# Minibinder design against sirohydrochlorin cobaltochelatase

The target is sirohydrochlorin cobaltochelatase from Candidatus Hakubella thermalkaliphila.

Target sequence: MKLESKTGIVILGHGSKLREANDTIHEVVEMIKKKGWDIVDPAYLQFGQPDLSQSIKNVVQKGCRRVVIVPLFLFMGSHVSIDIPKMIKREAGKYDGIDFVYARNLGADPRIGEIVLDRIKEAIAQ

Starting binder: MIDASKLSNKELFDLADEGYDLAREIYDDKENMTAEQIEKARFFADVFGELAKREEEPPLKSMPIIGGGANAILKRIFEEFIEEYEARQ

The predicted pose of the binder on its target:
Amino acid sequence: MKLESKTGIVILGHGSKLREANDTIHEVVEMIKKKGWDIVDPAYLQFGQPDLSQSIKNVVQKGCRRVVIVPLFLFMGSHVSIDIPKMIKREAGKYDGIDFVYARNLGADPRIGEIVLDRIKEAIAQ
Amino acid sequence: MIDASKLSNKELFDLADEGYDLAREIYDDKENMTAEQIEKARFFADVFGELAKREEEPPLKSMPIIGGGANAILKRIFEEFIEEYEARQ
Repeated sequence: MKLESKTGIVILGHGSKLREANDTIHEVVEMIKKKGWDIVDPAYLQFGQPDLSQSIKNVVQKGCRRVVIVPLFLFMGSHVSIDIPKMIKREAGKYDGIDFVYARNLGADPRIGEIVLDRIKEAIAQ
Repeated sequence: MIDASKLSNKELFDLADEGYDLAREIYDDKENMTAEQIEKARFFADVFGELAKREEEPPLKSMPIIGGGANAILKRIFEEFIEEYEARQ
């Protein structure tokens, strides 16, 4: 017998009034699912559905006892450093027995550098 | 004043709300930080520092502590406010 807490992954993006800009969050969610993560939901800070509160509710309703919020942000701006932690704290207060984990933003990961290099090469080649 | 290391998880968790509000207040008008704000920033750096330290401990039954480094970020934010204020002497 093993005791496993179900982990729900919330991929949190800023959101945009441009509807098509929000498709990127969903694409990332699908990528993570393809890597073997069972419960992965998108969330939007603004201008998209679901918002953070609804996404957390969704994964908790699927039986998750651990919720990992991953901010899909390059930089540690005021949203990443102040607003989102405050929102997570407020959400954590609504649930009992749920372990909330705020993952690091993307930052200057070497893989992001490789993507930038690809974009440079594409632009130069026209 | 109050030694954050002697506060309960609940007391620290409750204080965090004031900390987020102060961080937003200072961030929105960093050019005009006051000595009073910086005195409070020193306290909240300690509050979030203590919460960050406790993230590595088993969570208390009655109060969750948000893991993953969120509290360390807030501690660092307040330290940066203090450093910036002092550099303007």

All structures and binding outcomes here are computed predictions, and none has been measured.

## Trial 1: I66L

Binder loop residue I66 rests against target I88 and K89. With I66L, predicted affinity is lower, so the parent sequence stays.

Leucine trades K89 for target P85, and neighboring binder G67 loses its backbone hydrogen bond to target Y102. Moving the side chain's branch point probably shifts the loop against the target's strand.

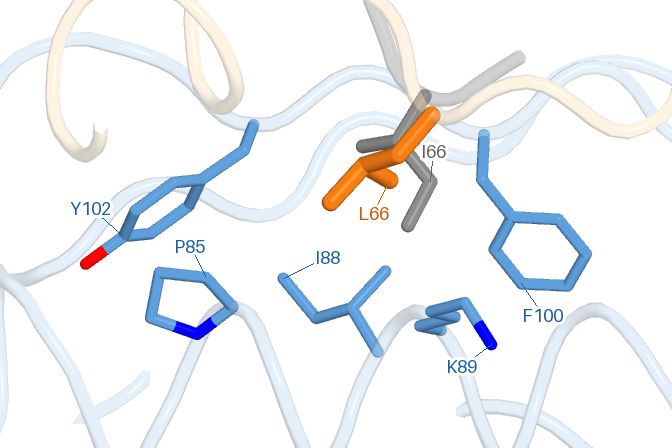
I66L near target P85, I88, K89, F100 and Y102, with the old side chain gray, the new one orange and target residues blue. Each close-up shows one of several predicted models, with close polar atoms joined by dashes; the discussion ignores those that don't recur across predictions.

## Trial 2: A16Q/D17R

In binder helix 1, A16 grazes target K89, while D17 lies against that lysine and forms a salt bridge with it. Predicted affinity is much lower for A16Q/D17R, which is discarded.

The variant has no reliable binding pose. Placing a positive charge beside K89 is a plausible cause, although the larger glutamine may contribute.

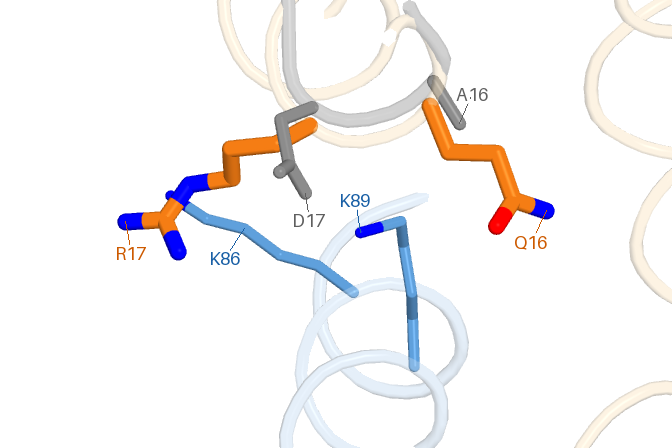
A16Q/D17R overlaid on the parent's pose, near target K86 and K89.

## Trial 3: I77V

I77, in binder helix 3, presses against target S81. I77V gives higher predicted affinity and becomes the parent sequence.

Valine only brushes target S81 and I82. Extra contact does not explain the gain, but easing away from S81 may let the helix settle more comfortably.

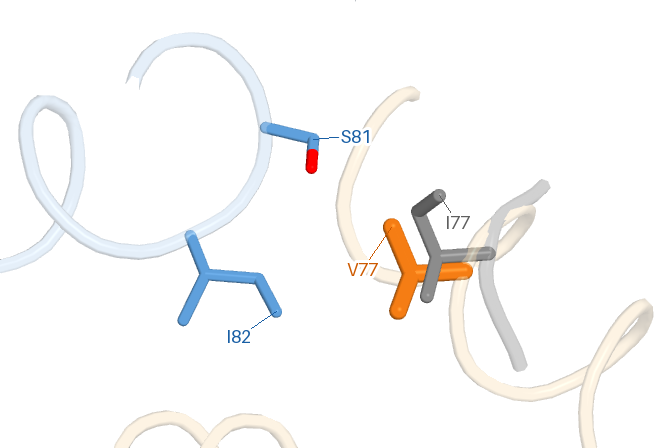
I77V beside target S81 and I82.

## Trial 4: R24L/I65L

R24 of binder helix 1 hydrogen-bonds to target S78 and forms a salt bridge with D83, while binder loop residue I65 just reaches target F100. R24L/I65L has far lower predicted affinity and is dropped.

No dependable pose emerges. Leucine cannot make arginine's polar interactions, which makes R24L the likelier cause, though neither mutation is tested alone.

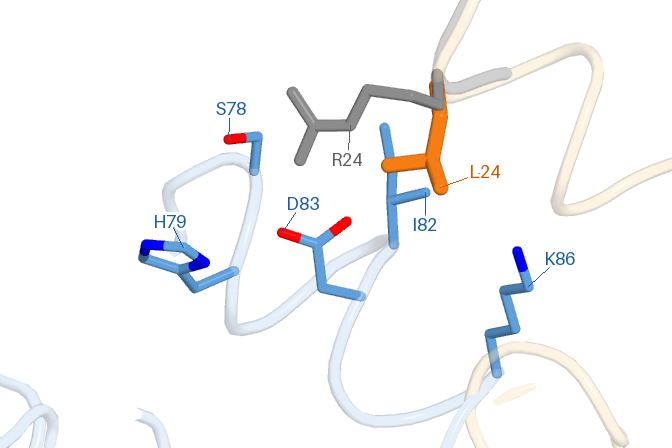
R24L overlaid on the parent's pose, near target S78, H79, I82, D83 and K86.

## Trial 5: Y20F/V77L

Y20 of binder helix 1 lies across target P85, K86 and K89, and binder V77 lightly touches target S81 and I82. Y20F/V77L leaves predicted affinity about the same, and the parent sequence is retained.

F20 keeps the tyrosine's contacts, suggesting that the ring matters more than the hydroxyl. L77 leans on target I82 rather than S81. Both seem tolerated, unless their effects cancel.

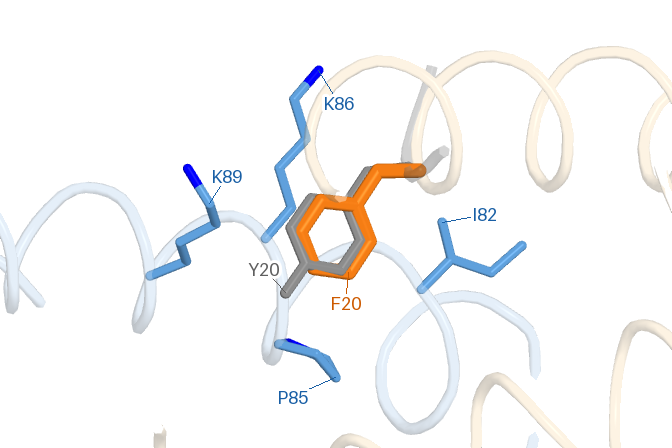
Y20F among target I82, P85, K86 and K89.

## Trial 6: A23L

A23 of binder helix 1 sits against target I82. Predicted affinity is much lower with A23L, and alanine stays.

The complex cannot be modelled with confidence. Alanine's methyl group already reaches I82, so leucine probably overfills the space and holds the helices apart.

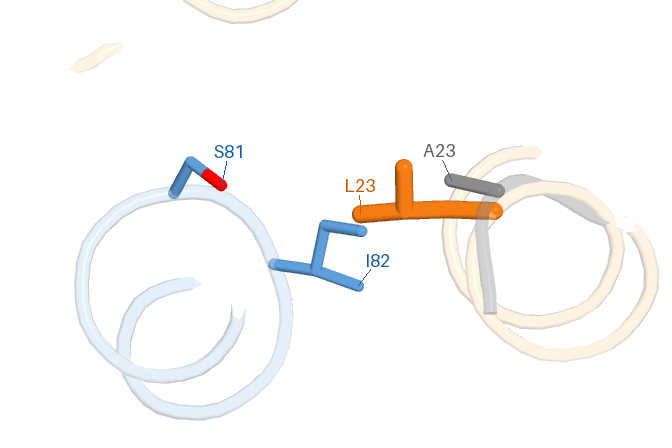
A23L overlaid on the parent's pose, beside target S81 and I82.

## Trial 7: R24I/I73Y

Binder R24 bonds with target S78 and D83, and I73 in binder helix 3 nestles against target M76 and S81. R24I/I73Y is set aside, its predicted affinity being far lower.

Its pose is uncertain. Isoleucine cannot replace arginine's polar bonds, and tyrosine may be too bulky beside M76. Either could account for the result.

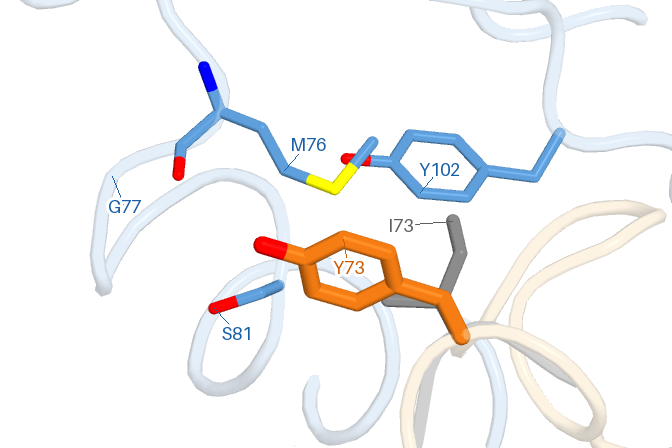
I73Y overlaid on the parent's pose, near target M76, G77, S81 and Y102.

## Trial 8: D17E

Binder D17 both lies against target K89 and pairs with its charge. Despite keeping the acid, D17E has much lower predicted affinity and is not adopted.

Glutamate forms salt bridges with target K89 and R90 but no longer sits snugly on K89. The shorter aspartate's close fit may matter more than added charge pairing, although the contacts hardly explain so large a drop.

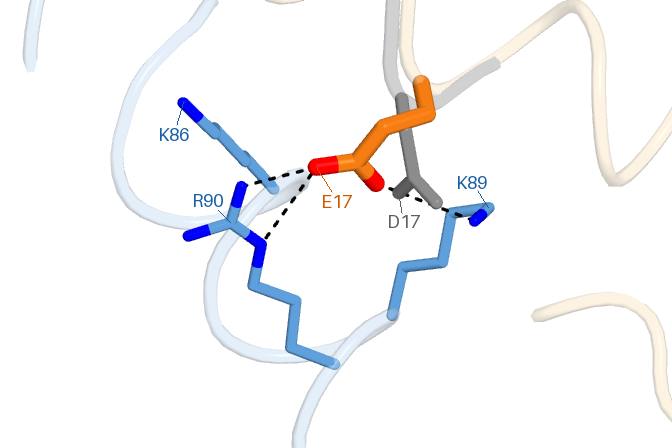
D17E near target K86, K89 and R90.

## Trial 9: F13H/V77F

F13 of binder helix 1 rests on target K89 and shares a backbone hydrogen bond with it, while binder V77 skims target S81 and I82. For F13H/V77F, predicted affinity is lower, and the parent sequence stands.

H13 keeps those contacts and adds hydrogen bonding to K89. F77 presses on S81 and I82. Binder A70 gains target P85, but binder Y27 loses I82 and binder I73 loses S81. The ring at 77 may displace its neighbors, though histidine's part is unresolved.

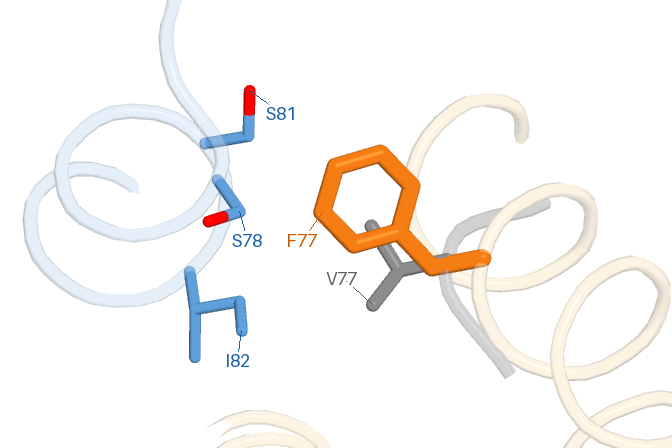
V77F beside target S78, S81 and I82.

## Trial 10: L74V

L74 in binder helix 3 contacts target P85. Predicted affinity is essentially unchanged by L74V, so leucine remains.

Valine still reaches P85. Either aliphatic side chain appears sufficient to cover the proline's nonpolar ring.

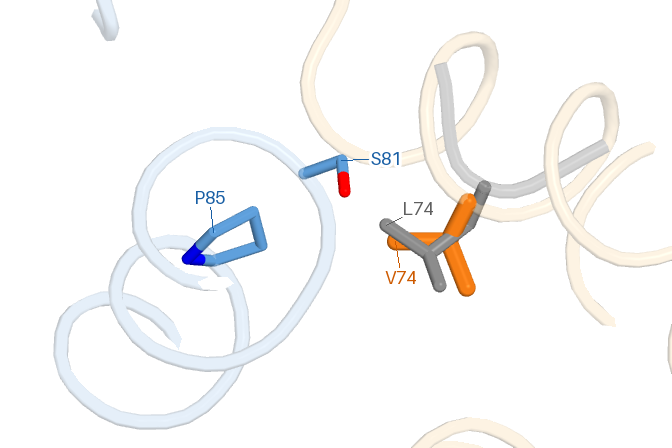
L74V near target S81 and P85.

## Trial 11: D17Y

Binder D17 sits against target K89 and forms a salt bridge with it. D17Y results in far lower predicted affinity and is discarded.

Tyrosine keeps the packing but loses the salt bridge. Together with D17E, this suggests that the position needs both negative charge and a close fit.

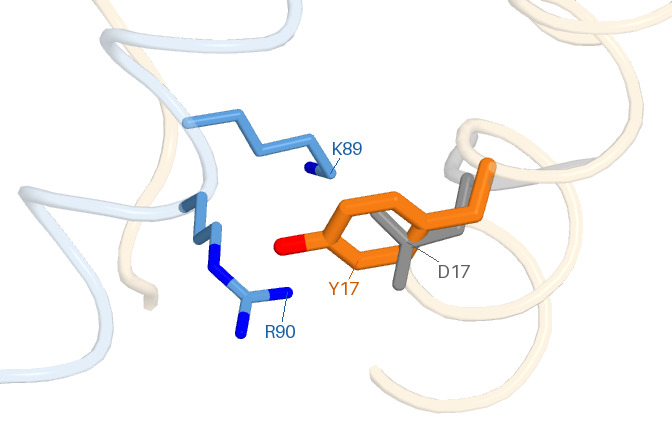
D17Y near target K89 and R90.

## Trial 12: F13S/A23L

Binder F13 has packing and backbone hydrogen bonding with target K89, and binder A23 touches target I82. With F13S/A23L, predicted affinity is much lower, and neither mutation is kept.

No trustworthy pose is found. A23L does the same on its own, so this trial says little about serine at 13.

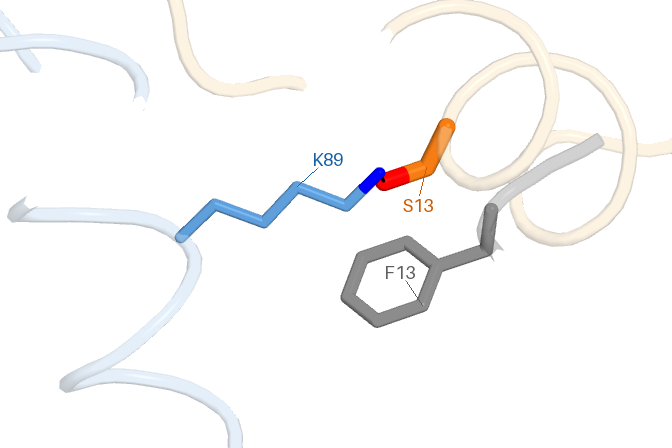
F13S overlaid on the parent's pose, beside target K89.

## Trial 13: F13Y/G67K

Binder F13 lies on target K89 and shares a backbone hydrogen bond with it. Binder loop residue G67 pairs, backbone to backbone, with target strand residues F100 and Y102. Predicted affinity is higher for F13Y/G67K, which becomes the parent sequence.

Y13 retains its contacts and adds a hydrogen bond to the K89 backbone. K67 preserves the strand pairing, forms a salt bridge with target D99 and lies along V101. Binder A70 also picks up target P85. Lysine plausibly suits this strand, with a nonpolar stem for valine and a charged tip for aspartate, but the gain cannot be assigned to either mutation.

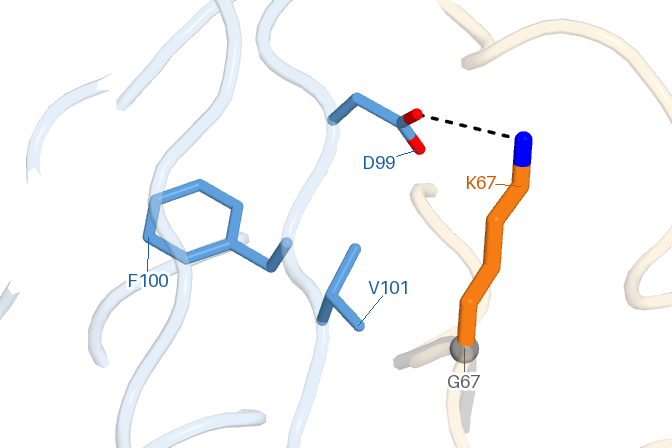
G67K alongside target D99, F100 and V101.

## Trial 14: K61D

Binder loop residue K61 makes glancing contact with target Y95, D96 and G97. K61D leaves predicted affinity roughly level and is not carried forward.

Aspartate has no persistent contact with the target. Since reversing the charge changes so little, this position is probably peripheral.

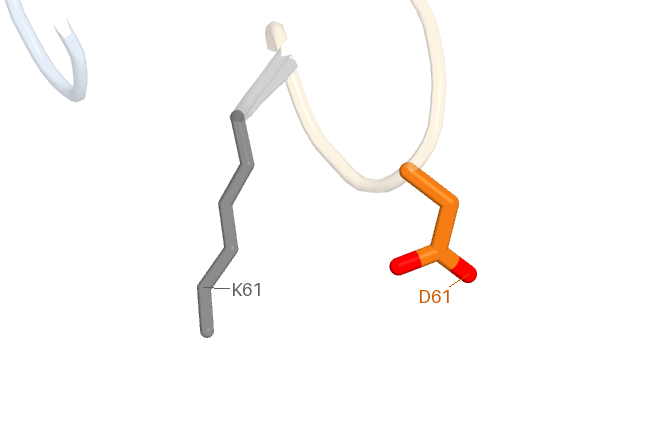
K61D, with the parent binder overlaid on the new pose and no target residue close enough to draw.

## Trial 15: I26L/G69P

I26 in binder helix 1 has no consistent target contact, and binder loop residue G69 grazes target Y102. Predicted affinity is lower with I26L/G69P, so the parent sequence is unchanged.

L26 also stays clear of the target, while P69 meets target A103 and R104. Contact with target P85 passes from binder L74 to binder I66. Proline's rigid backbone may reposition the loop and helix 3, though I26L could also matter.

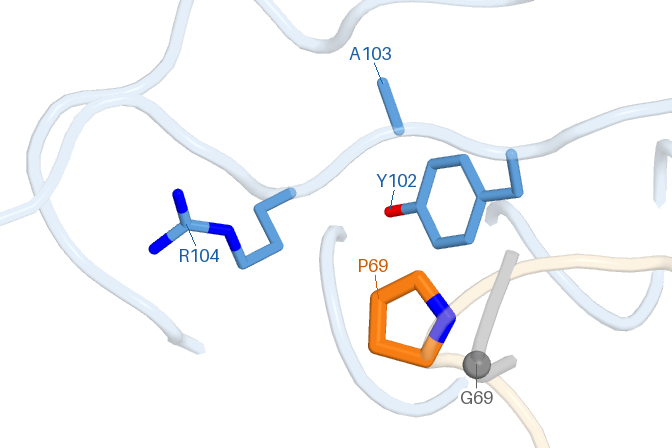
G69P near target Y102, A103 and R104.

## Trial 16: G69P/I73L

Binder G69 lightly touches target Y102, and binder I73 sits against target M76 and S81. G69P/I73L gives lower predicted affinity and is dropped.

P69 again meets target A103 and R104, and L73 keeps the isoleucine's partners. The proline shared with trial 15 is the likelier cause, perhaps because the loop needs glycine's flexibility, but it is never tested alone.

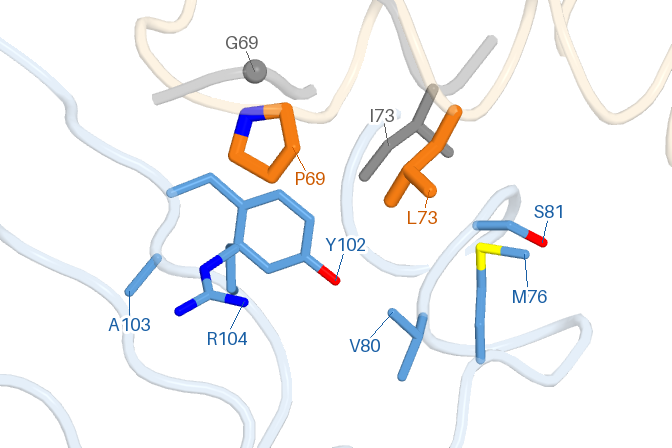
G69P/I73L near target M76, V80, S81, Y102, A103 and R104.

## Final design

The best design is the parent sequence from trial 13, carrying F13Y/G67K/I77V. Its predicted affinity is much higher than the starting binder's, and its interface is modelled with confidence.

Final binder: MIDASKLSNKELYDLADEGYDLAREIYDDKENMTAEQIEKARFFADVFGELAKREEEPPLKSMPIIKGGANAILKRVFEEFIEEYEARQ

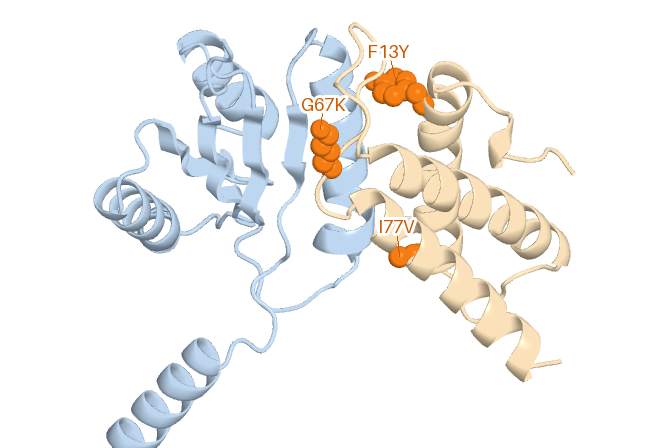
The whole final complex, with the target pale blue, the binder pale orange and side chains that differ from the start as orange spheres.

## What the predictions favor

Along the target helix, the predictions favor short, acidic D17 at target K89, with binder D21 pairing with K86 and binder R24 bonding to S78 and D83. Aromatic binder residues supply packing: Y13 on K89, tyrosine or phenylalanine at 20 across P85, K86 and K89, and Y27 on S78 and I82. Binder position 23, facing I82, is best kept small.

In the binder loop, they favor I66 against target I88 and K89, and backbone pairing from position 67 to target F100 and Y102. Lysine there, introduced together with Y13, also reaches D99 and V101. Binder helix 3 suits modest aliphatic side chains: A70 at target P85 and Y102, I73 at M76 and S81, leucine or valine at 74 on P85, and valine at 77.

The predictions argue most directly against replacing binder D17, even with glutamate, and against leucine at 23 or 66. Hydrophobic replacements for R24, aromatic rings at 73 or 77, and proline at 69 also look unfavorable, although each is seen only alongside another mutation.